Engineer: The target is trehalose 6-phosphate phosphatase from Chloroflexota, possibly just one domain of it, and the binder is a nanobody.

Target sequence: MPYAFDRLALVREVLGRSPLGLITDVDGTISEIAPTPREARVSPLCRRYLTFLCRHLALVAVVSGRSAAEVRDMLGVGGVVYIGNHGLERWIKNQAELSNNAPDYSGMIKSALEELSSRLSAEGVTIENKGLSLTIHYRLSPEPEMAEREILSAVAASDRAKDLRVVRGRLALNLLPPVEVNKGTAVLDLIRDYGLQGGLYLGDDLTDIDAFRAVRSTSRSSKFRGFAIGVTSAEMPEGLVREADLTLNGVSDVERFLRWLSQNVPRLD

Starting nanobody: QLQLVESGGGLVQAGGSMRLSCAASRNVRNYELGWHRQAPGKQRELVAKIWGGITDYADSVKGRFTISRDNTKNTVYLQMNSLKVEDTAVYYCAAEFSYSVNVYWGQGTQVTVSS

A model of the two together, with the target as the first chain:
Amino acid sequence: MPYAFDRLALVREVLGRSPLGLITDVDGTISEIAPTPREARVSPLCRRYLTFLCRHLALVAVVSGRSAAEVRDMLGVGGVVYIGNHGLERWIKNQAELSNNAPDYSGMIKSALEELSSRLSAEGVTIENKGLSLTIHYRLSPEPEMAEREILSAVAASDRAKDLRVVRGRLALNLLPPVEVNKGTAVLDLIRDYGLQGGLYLGDDLTDIDAFRAVRSTSRSSKFRGFAIGVTSAEMPEGLVREADLTLNGVSDVERFLRWLSQNVPRLD
Amino acid sequence: QLQLVESGGGLVQAGGSMRLSCAASRNVRNYELGWHRQAPGKQRELVAKIWGGITDYADSVKGRFTISRDNTKNTVYLQMNSLKVEDTAVYYCAAEFSYSVNVYWGQGTQVTVSS
């Protein structure tokens, strides 16, 4: 897949379309991966570029595996549409609200957490409660491959957790409600709701491939034109580059790209 | 739960053609749909997959097999042309929402290619 800075003429063609949207993940895309989620930061320059873009684009949105509240607090940019919990919720009117009229599965998630907390006590294995999903982290396990198998076995054996969808992340397993919502469905909803005719999606992980597919399929089947941009790294999942239209080299490159966008998008003033 | 039912398998001469169908019990528009196969004594392998009109094929079948879907019928198809004896396998329909570890599978249908 071509490097985005080698294909800026193609990107400019998308920037000429209106309404125009920028949709991005956070972790591994506009924020370096940190040892813990609370340590992850978005640079002041990146926040400045996103603030500027919010003034001139029809949409600037974040679609994250983090809760909507957490990603909103982490980024702190007004005018951004925040989609959290892998597409399950959106930050609206100072609170998180369920997306797509999905049933409230928070009780099911809480019940699964209670059972799994008593069963998953191995070194380096922790459970993050995100309200509408769980993430079981095992990066710090002395044997991550064995930890993954043990976690999958425990989930499959749990009456409270066995019906949750299990989606792999970066040395982590996401347990999601049994509802057909992901980053791709969130992107499709944003394209529809904002009437986008042009768009860019930035992402770095397996769950972003769903969003890449949404952008690329919509470009093939409608007047919408967009690019899926894969942010490459040493830890990138197999297939990320294959599913992208363009690539960028890590978070520092994303910052350079946001600067370029800020200099090249049509001004609304 | 999503149910998948394959049909269209059977016996065919080498060089011949065959079309497999897989009907889903409900709307699968947002699913990645695919065909896998398992030959005797071998592990199950991906044959073809489709999402949003974008297709991917195993190297061994490129140019001979075509995957397609009809979302109005919740059905995925595998058109197999220029069949070879080594294409003999049980063919399984698969449906996956996101990159979930839990994939829905059909029961499988036998394809036997005779020389």
């Amino acid at each position: 897949m071509p490097y985005a800075f080698d294909r800026l003429a193609l990107v400019r063609e998308v920037l000429g379309r209106s309404p125009l949207g920028l949709i991005t993940d956070v972790d591994g895309t506009i924020s370096e991966i940190a040892p813990t989620p609370r340590e992850a930061r978005v640079s002041p320059l990146c926040r400045r570029y996103l603030t500027f873009l919010c003034r001139h684009l029809a949409l600037v949105a974040v679609v994250s595996g983090r809760s909507a509240a957490e990603v909103r607090d982490m980024l702190g940019v007004g005018g951004v549409v925040y989609i959290g919990n892998h597409g399950l919720e959106r930050w609206i009117k100072n609170q998180a609200e369920l997306s797509n009229n999905a049933p409230d599965y928070s009780g099911m998630i809480k019940s699964a957490l209670e059972e799994l907390s008593s069963r998953l006590s191995a070194e380096g294995v922790t459970i993050e409660n995100k309200g509408l999903s769980l993430t079981i982290h095992y990066r710090l396990s002395p044997e991550p491959e064995m930890a993954e198998r043990e976690i999958l076995s425990a989930v499959a054996a749990s009456d409270r957790a066995k019906d949750l969808r299990v989606v792999r992340g970066r040395l982590a397993l996401n347990l999601l409600p049994p509802v057909e919502v992901n980053k791709g469905t969130a992107v499709l909803d944003l394209i529809r709701d904002y009437g986008l005719q042009g768009g860019l999606y930035l992402g770095d992980d397996l769950t972003d491939i769903d969003a890449f597919r949404a952008v690329r399929s919509t470009s093939r089947s409608s007047k919408f034109r967009g690019f899926a941009i894969g942010v490459t790294s040493a830890e990138m999942p197999e297939g990320l580059v294959r599913e992208a239209d363009l690539t960028l080299n890590g978070v520092s490159d994303v910052e350079r790209f946001l600067r370029w966008l800020s200099q090249n998008v049509p001004r609304l003033d | 739960q999503l149910q998948l039912v394959e049909s269209g398998g059977g016996l065919v001469q080498a060089g011949g053609s065959m079309r497999l169908s897989c009907a889903a019990s409900r709307n699968v528009r947002n699913y990645e749909l695919g065909w896998h196969r398992q030959a005797p004594g071998k592990q199950r392998e991906l044959v073809a997959k489709i999402w949003g009109g974008i297709t991917d094929y195993a190297d061994s079948v490129k140019g001979r097999f075509t995957i397609s879907r009809d979302n109005t019928k919740n059905t995925v198809y595998l058109q197999m042309n220029s069949l070879k004896v080594e294409d003999t396998a049980v063919y399984y329909c698969a449906a996956e929402f996101s990159y979930s570890v839990n994939v829905y599978w059909g029961q499988g249908t036998q394809v036997t290619v005779s020389s």

Where is the site?

Analyst: It spans the target's strand at R165 to R168, a loop at E180 to N182, and helical surface including T185 and residues from L206 to S221. Both chains are numbered sequentially, without an antibody scheme. All structures and binding outcomes here are computed predictions, not experimental measurements.

Engineer: What does W51Y do in the nanobody's CDR2?

Analyst: The mutant ranks higher and becomes the working design. Tryptophan rests against the target's R213; tyrosine keeps that contact and adds S217. Elsewhere, the binder's I54, Y99 and V101 gain contacts, so the smaller ring may let the whole interface settle.

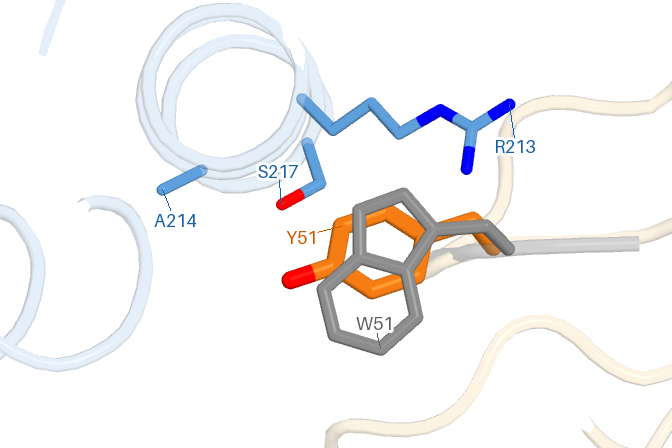
W51Y beside target R213, A214 and S217, with the old side chain gray, the new one orange and target residues blue. Only one of the repeated predictions is pictured each time, with dashes for its possible hydrogen bonds; the text follows the consensus of the predictions, so the two can differ.

Engineer: How about E32W in CDR1?

Analyst: It ranks far lower. Glutamate forms a salt bridge with the target's R213, which bulky, neutral tryptophan cannot reproduce. The mutant has no reliable predicted placement, so that explanation is an inference.

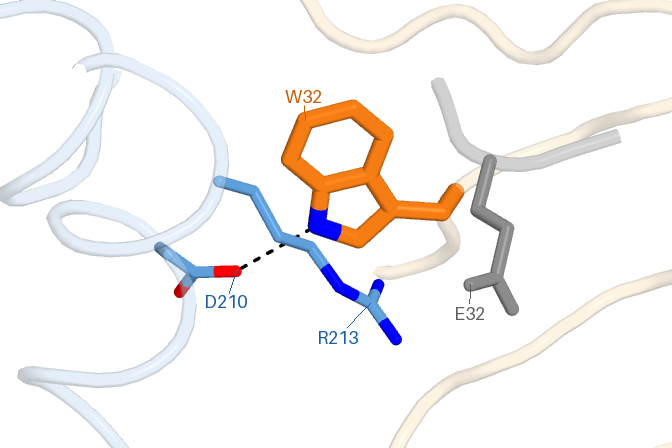
E32W near target D210 and R213.

Engineer: Back in CDR2, what happens with Y51E?

Analyst: That is a large predicted loss, and the binding geometry becomes uncertain. The ring lying against target R213 and S217 is gone. An acid near arginine sounds attractive, but this position appears to need aromatic packing more than charge.

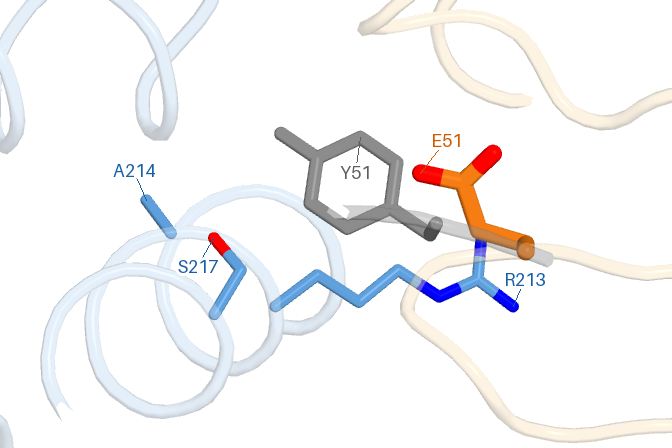
Y51E with target R213, A214 and S217.

Engineer: And Y99L in CDR3?

Analyst: It ranks worse than the working design. Leucine still meets the target's hydrophobic L206 and I209, but loses the R213 packing, the hydrogen bond to R242 and the backbone hydrogen bond to D210. New hydrogen bonds from the binder's S98 and V101 apparently do not make up for tyrosine's reach and polar tip.

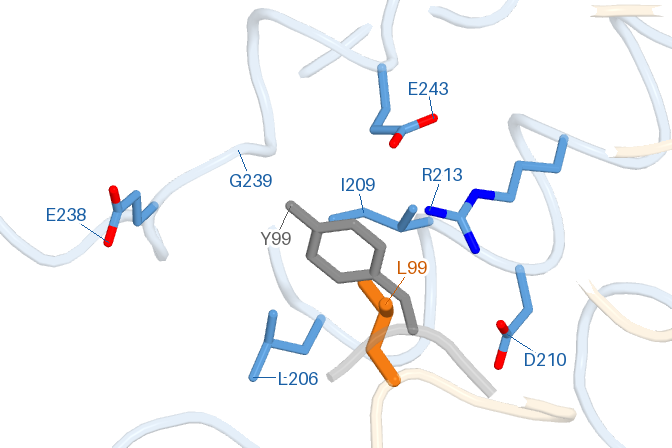
Y99L among target residues including L206, I209, D210 and R213.

Engineer: What does E32R do in CDR1?

Analyst: It is predicted to destabilize the complex greatly, and no dependable arrangement emerges. The acid paired with target R213 becomes a positive side chain that probably repels it. Together with the tryptophan mutant, this suggests the salt bridge matters.

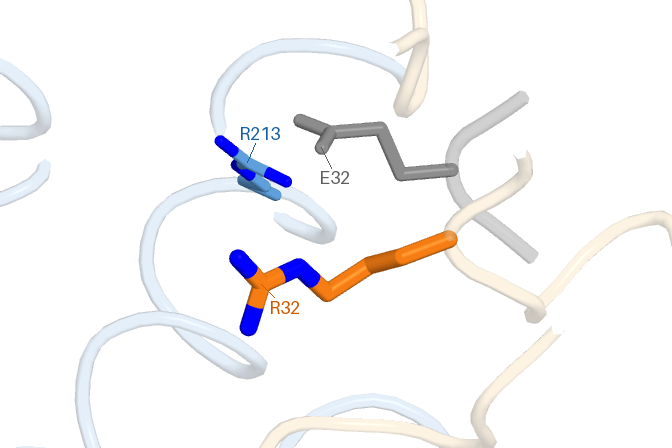
E32R beside target R213.

Engineer: How does S98R fare in CDR3?

Analyst: It is computed to be highly unfavorable. Serine hydrogen-bonds to the target's N182, and a long, charged arginine may not fit where that small hydroxyl sits. The mutant cannot be placed with confidence, so its contacts are unknown.

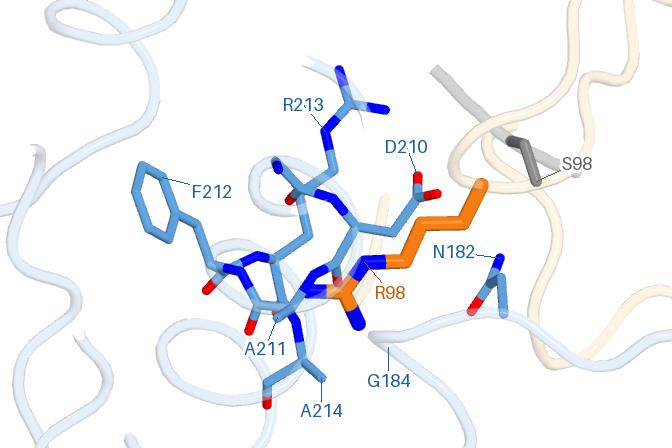
S98R laid onto the earlier design's pose, near target N182, D210 and R213.

Engineer: What about its neighbor, with F97T?

Analyst: This mutant ranks far worse and has no trustworthy bound structure. Phenylalanine nestles against target R165, E180, V181, N182 and T185, while its backbone hydrogen-bonds to N182. Threonine is probably too small to cover that surface.

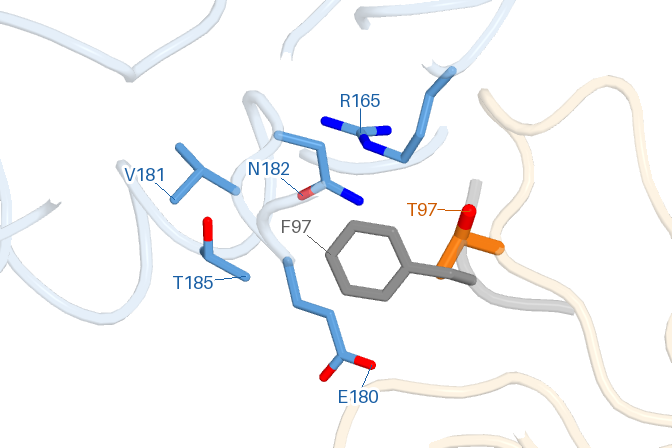
F97T overlaid on the earlier design's pose, with target R165, E180, V181, N182 and T185.

Engineer: And Y31H in CDR1?

Analyst: The ranking is essentially unchanged, and the working design keeps tyrosine. Histidine preserves the hydrogen bond to target E180 but not the packing against it, while the binder's I54 loses target S217 and its Y99 loses target R242. The hydrogen bond may be what counts at position 31.

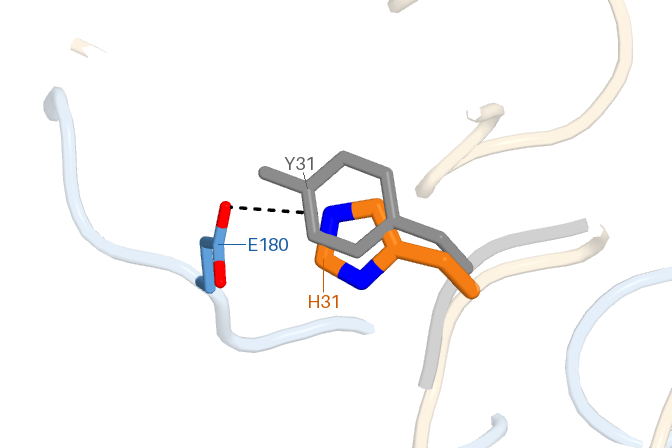
Y31H next to target E180.

Engineer: In the same loop, what comes of N30V?

Analyst: It is a predicted loss. Asparagine only grazes target T185 and L188, whereas valine sits against T185. The binder's I54 also loses touch with target S217, but that happens with Y31H too, so the contacts do not clearly explain the result.

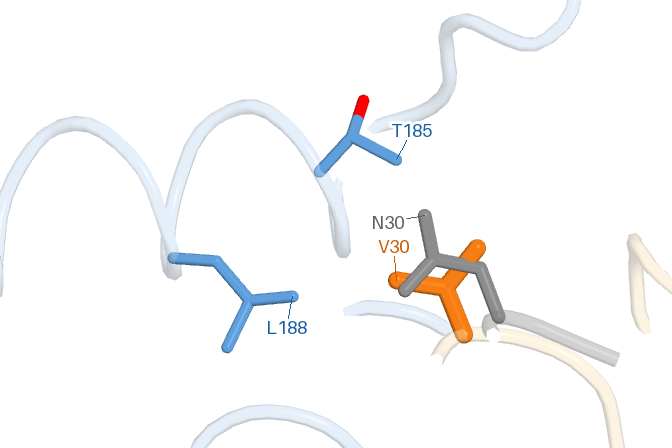
N30V near target T185 and L188.

Engineer: What does I54T do in CDR2?

Analyst: It ranks lower. Isoleucine lies along target R216, S217 and R220, and threonine trades that packing for a hydrogen bond to R220. Elsewhere, the binder's Y51 loses target S217, and CDR3 hydrogen bonds rearrange. Arginine has a long hydrocarbon stem, which may be why a nonpolar residue suits this charged patch.

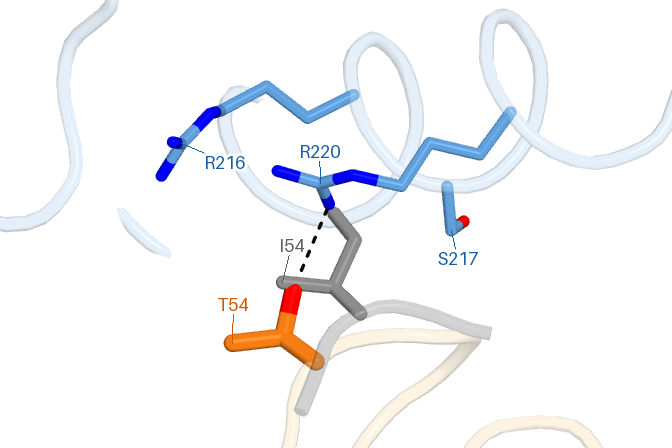
I54T with target R216, S217 and R220.

Engineer: How about F97N in CDR3?

Analyst: It is computed to be strongly unfavorable, leaving the nanobody's placement unresolved. Asparagine offers hydrogen bonding, but lacks the broad ring that spans target R165 and the loop around V181. As with threonine, lost packing is the likely cause.

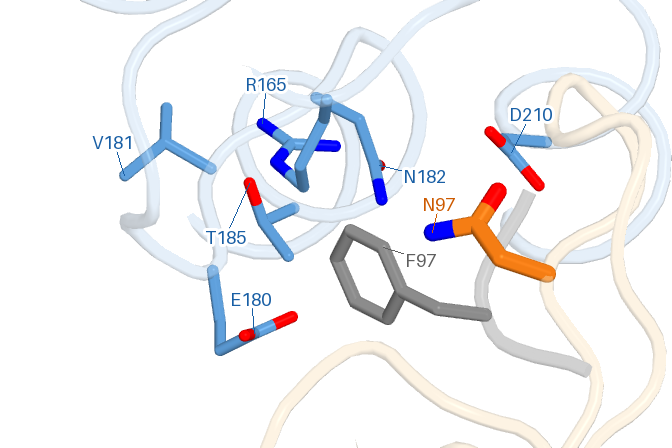
F97N superimposed on the earlier design's pose, near target R165, E180, V181, N182 and T185.

Engineer: What happens with I54L in CDR2?

Analyst: It is predicted to stabilize the complex and joins W51Y in the working design. Leucine keeps target R216 and S217 while giving up R220, and the binder's K49 gains a salt bridge to target E243. Different branching may improve the fit, though the local contacts alone do not show why.

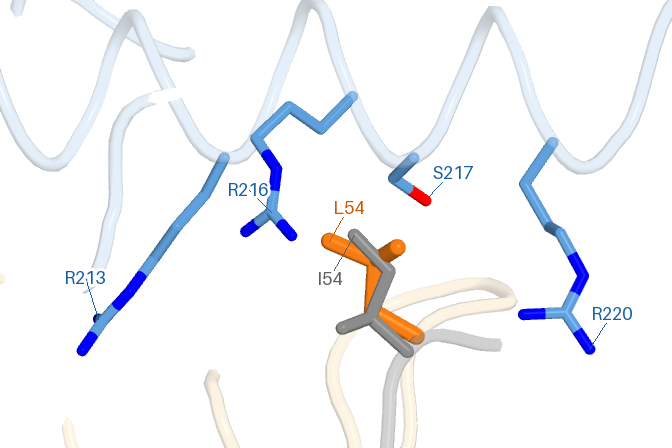
I54L alongside target R213, R216, S217 and R220.

Engineer: And G53V, right beside it?

Analyst: That is a predicted gain, and it is carried forward. Glycine offers only a backbone hydrogen bond to target S217. Valine retains it and adds side-chain contact with S217, R220 and S221, plausibly covering helix surface that glycine leaves bare.

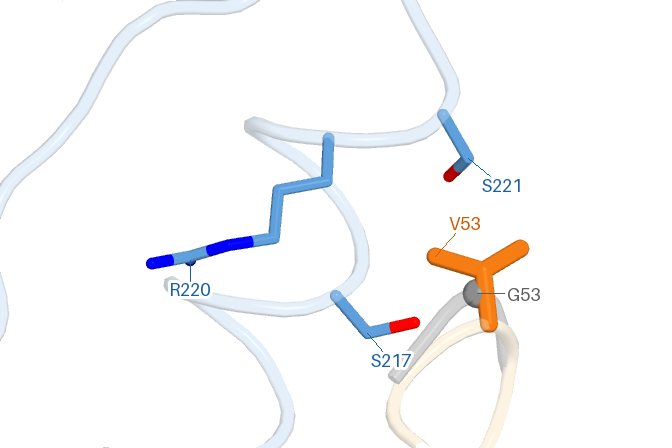
G53V with target S217, R220 and S221.

Engineer: What does Y31R do in CDR1?

Analyst: It ranks far lower than the working design. Arginine replaces tyrosine's hydrogen bond and packing at target E180 with a salt bridge, but the binder's R26 loses its own bridge to E180. The binder's F97 and S98 also lose their hydrogen bonds to target N182. The new charge seems to displace an existing partner and disturb CDR3.

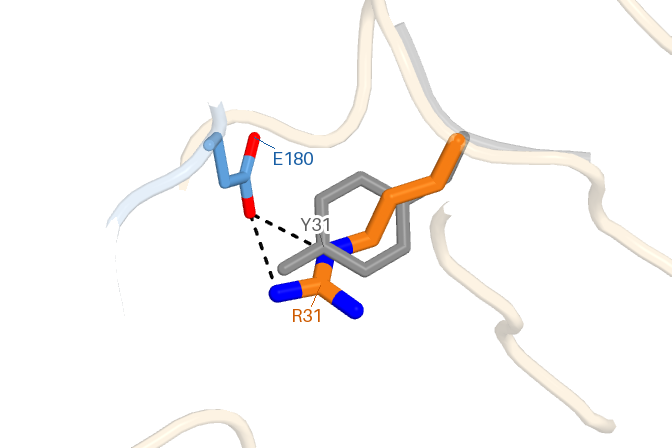
Y31R beside target E180.

Engineer: How does L54T fare in CDR2?

Analyst: It is a large predicted loss. In the current working design, leucine touches target R213, R216, S217 and R220. Threonine again just hydrogen-bonds to R220. The binder's V53 loses its packing against target S217, although its Y51 gains a backbone hydrogen bond there. Both threonine mutants suggest that polar contacts cannot replace nonpolar bulk here.

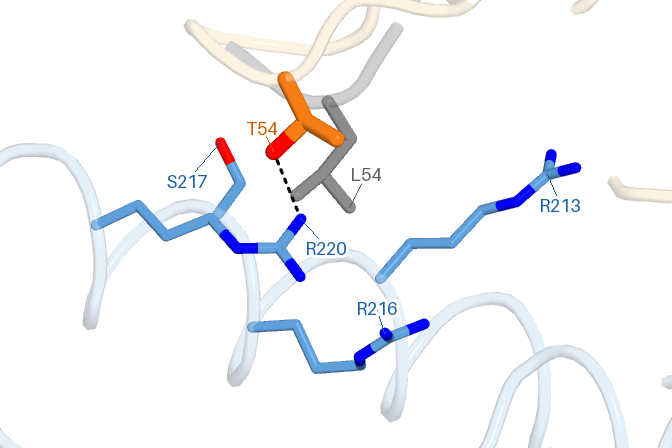
L54T near target R213, R216, S217 and R220.

Engineer: Which design ranks highest overall?

Analyst: The one carrying W51Y, G53V and I54L, all in CDR2. It ranks far better than the start, and its interface is predicted with confidence.

Final nanobody: QLQLVESGGGLVQAGGSMRLSCAASRNVRNYELGWHRQAPGKQRELVAKIYGVLTDYADSVKGRFTISRDNTKNTVYLQMNSLKVEDTAVYYCAAEFSYSVNVYWGQGTQVTVSS

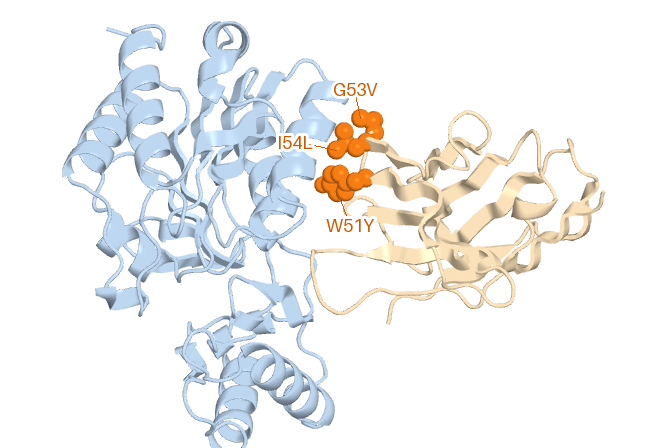
The whole final complex, with the target pale blue, the binder pale orange and side chains that differ from the start as orange spheres.

Engineer: So what does this target want from a binder?

Analyst: The predictions favor packing along the target helix from R213 to S221, supplied by tyrosine at binder position 51, valine at 53 and leucine at 54. In CDR3, they favor phenylalanine at 97 against the target's loop, a small hydrogen-bonding residue at 98 for target N182, and tyrosine at 99 over target L206, I209 and R213. In CDR1, they favor an acid at 32 facing target R213, asparagine over valine at 30, and tyrosine or histidine at 31, leaving binder R26 paired with target E180.

They argue against small polar residues at binder positions 54 and 97, arginine at 98, and removing the acid at 32. They also disfavor trading a ring for a charge at 31 or 51, even with an opposite charge nearby on the target.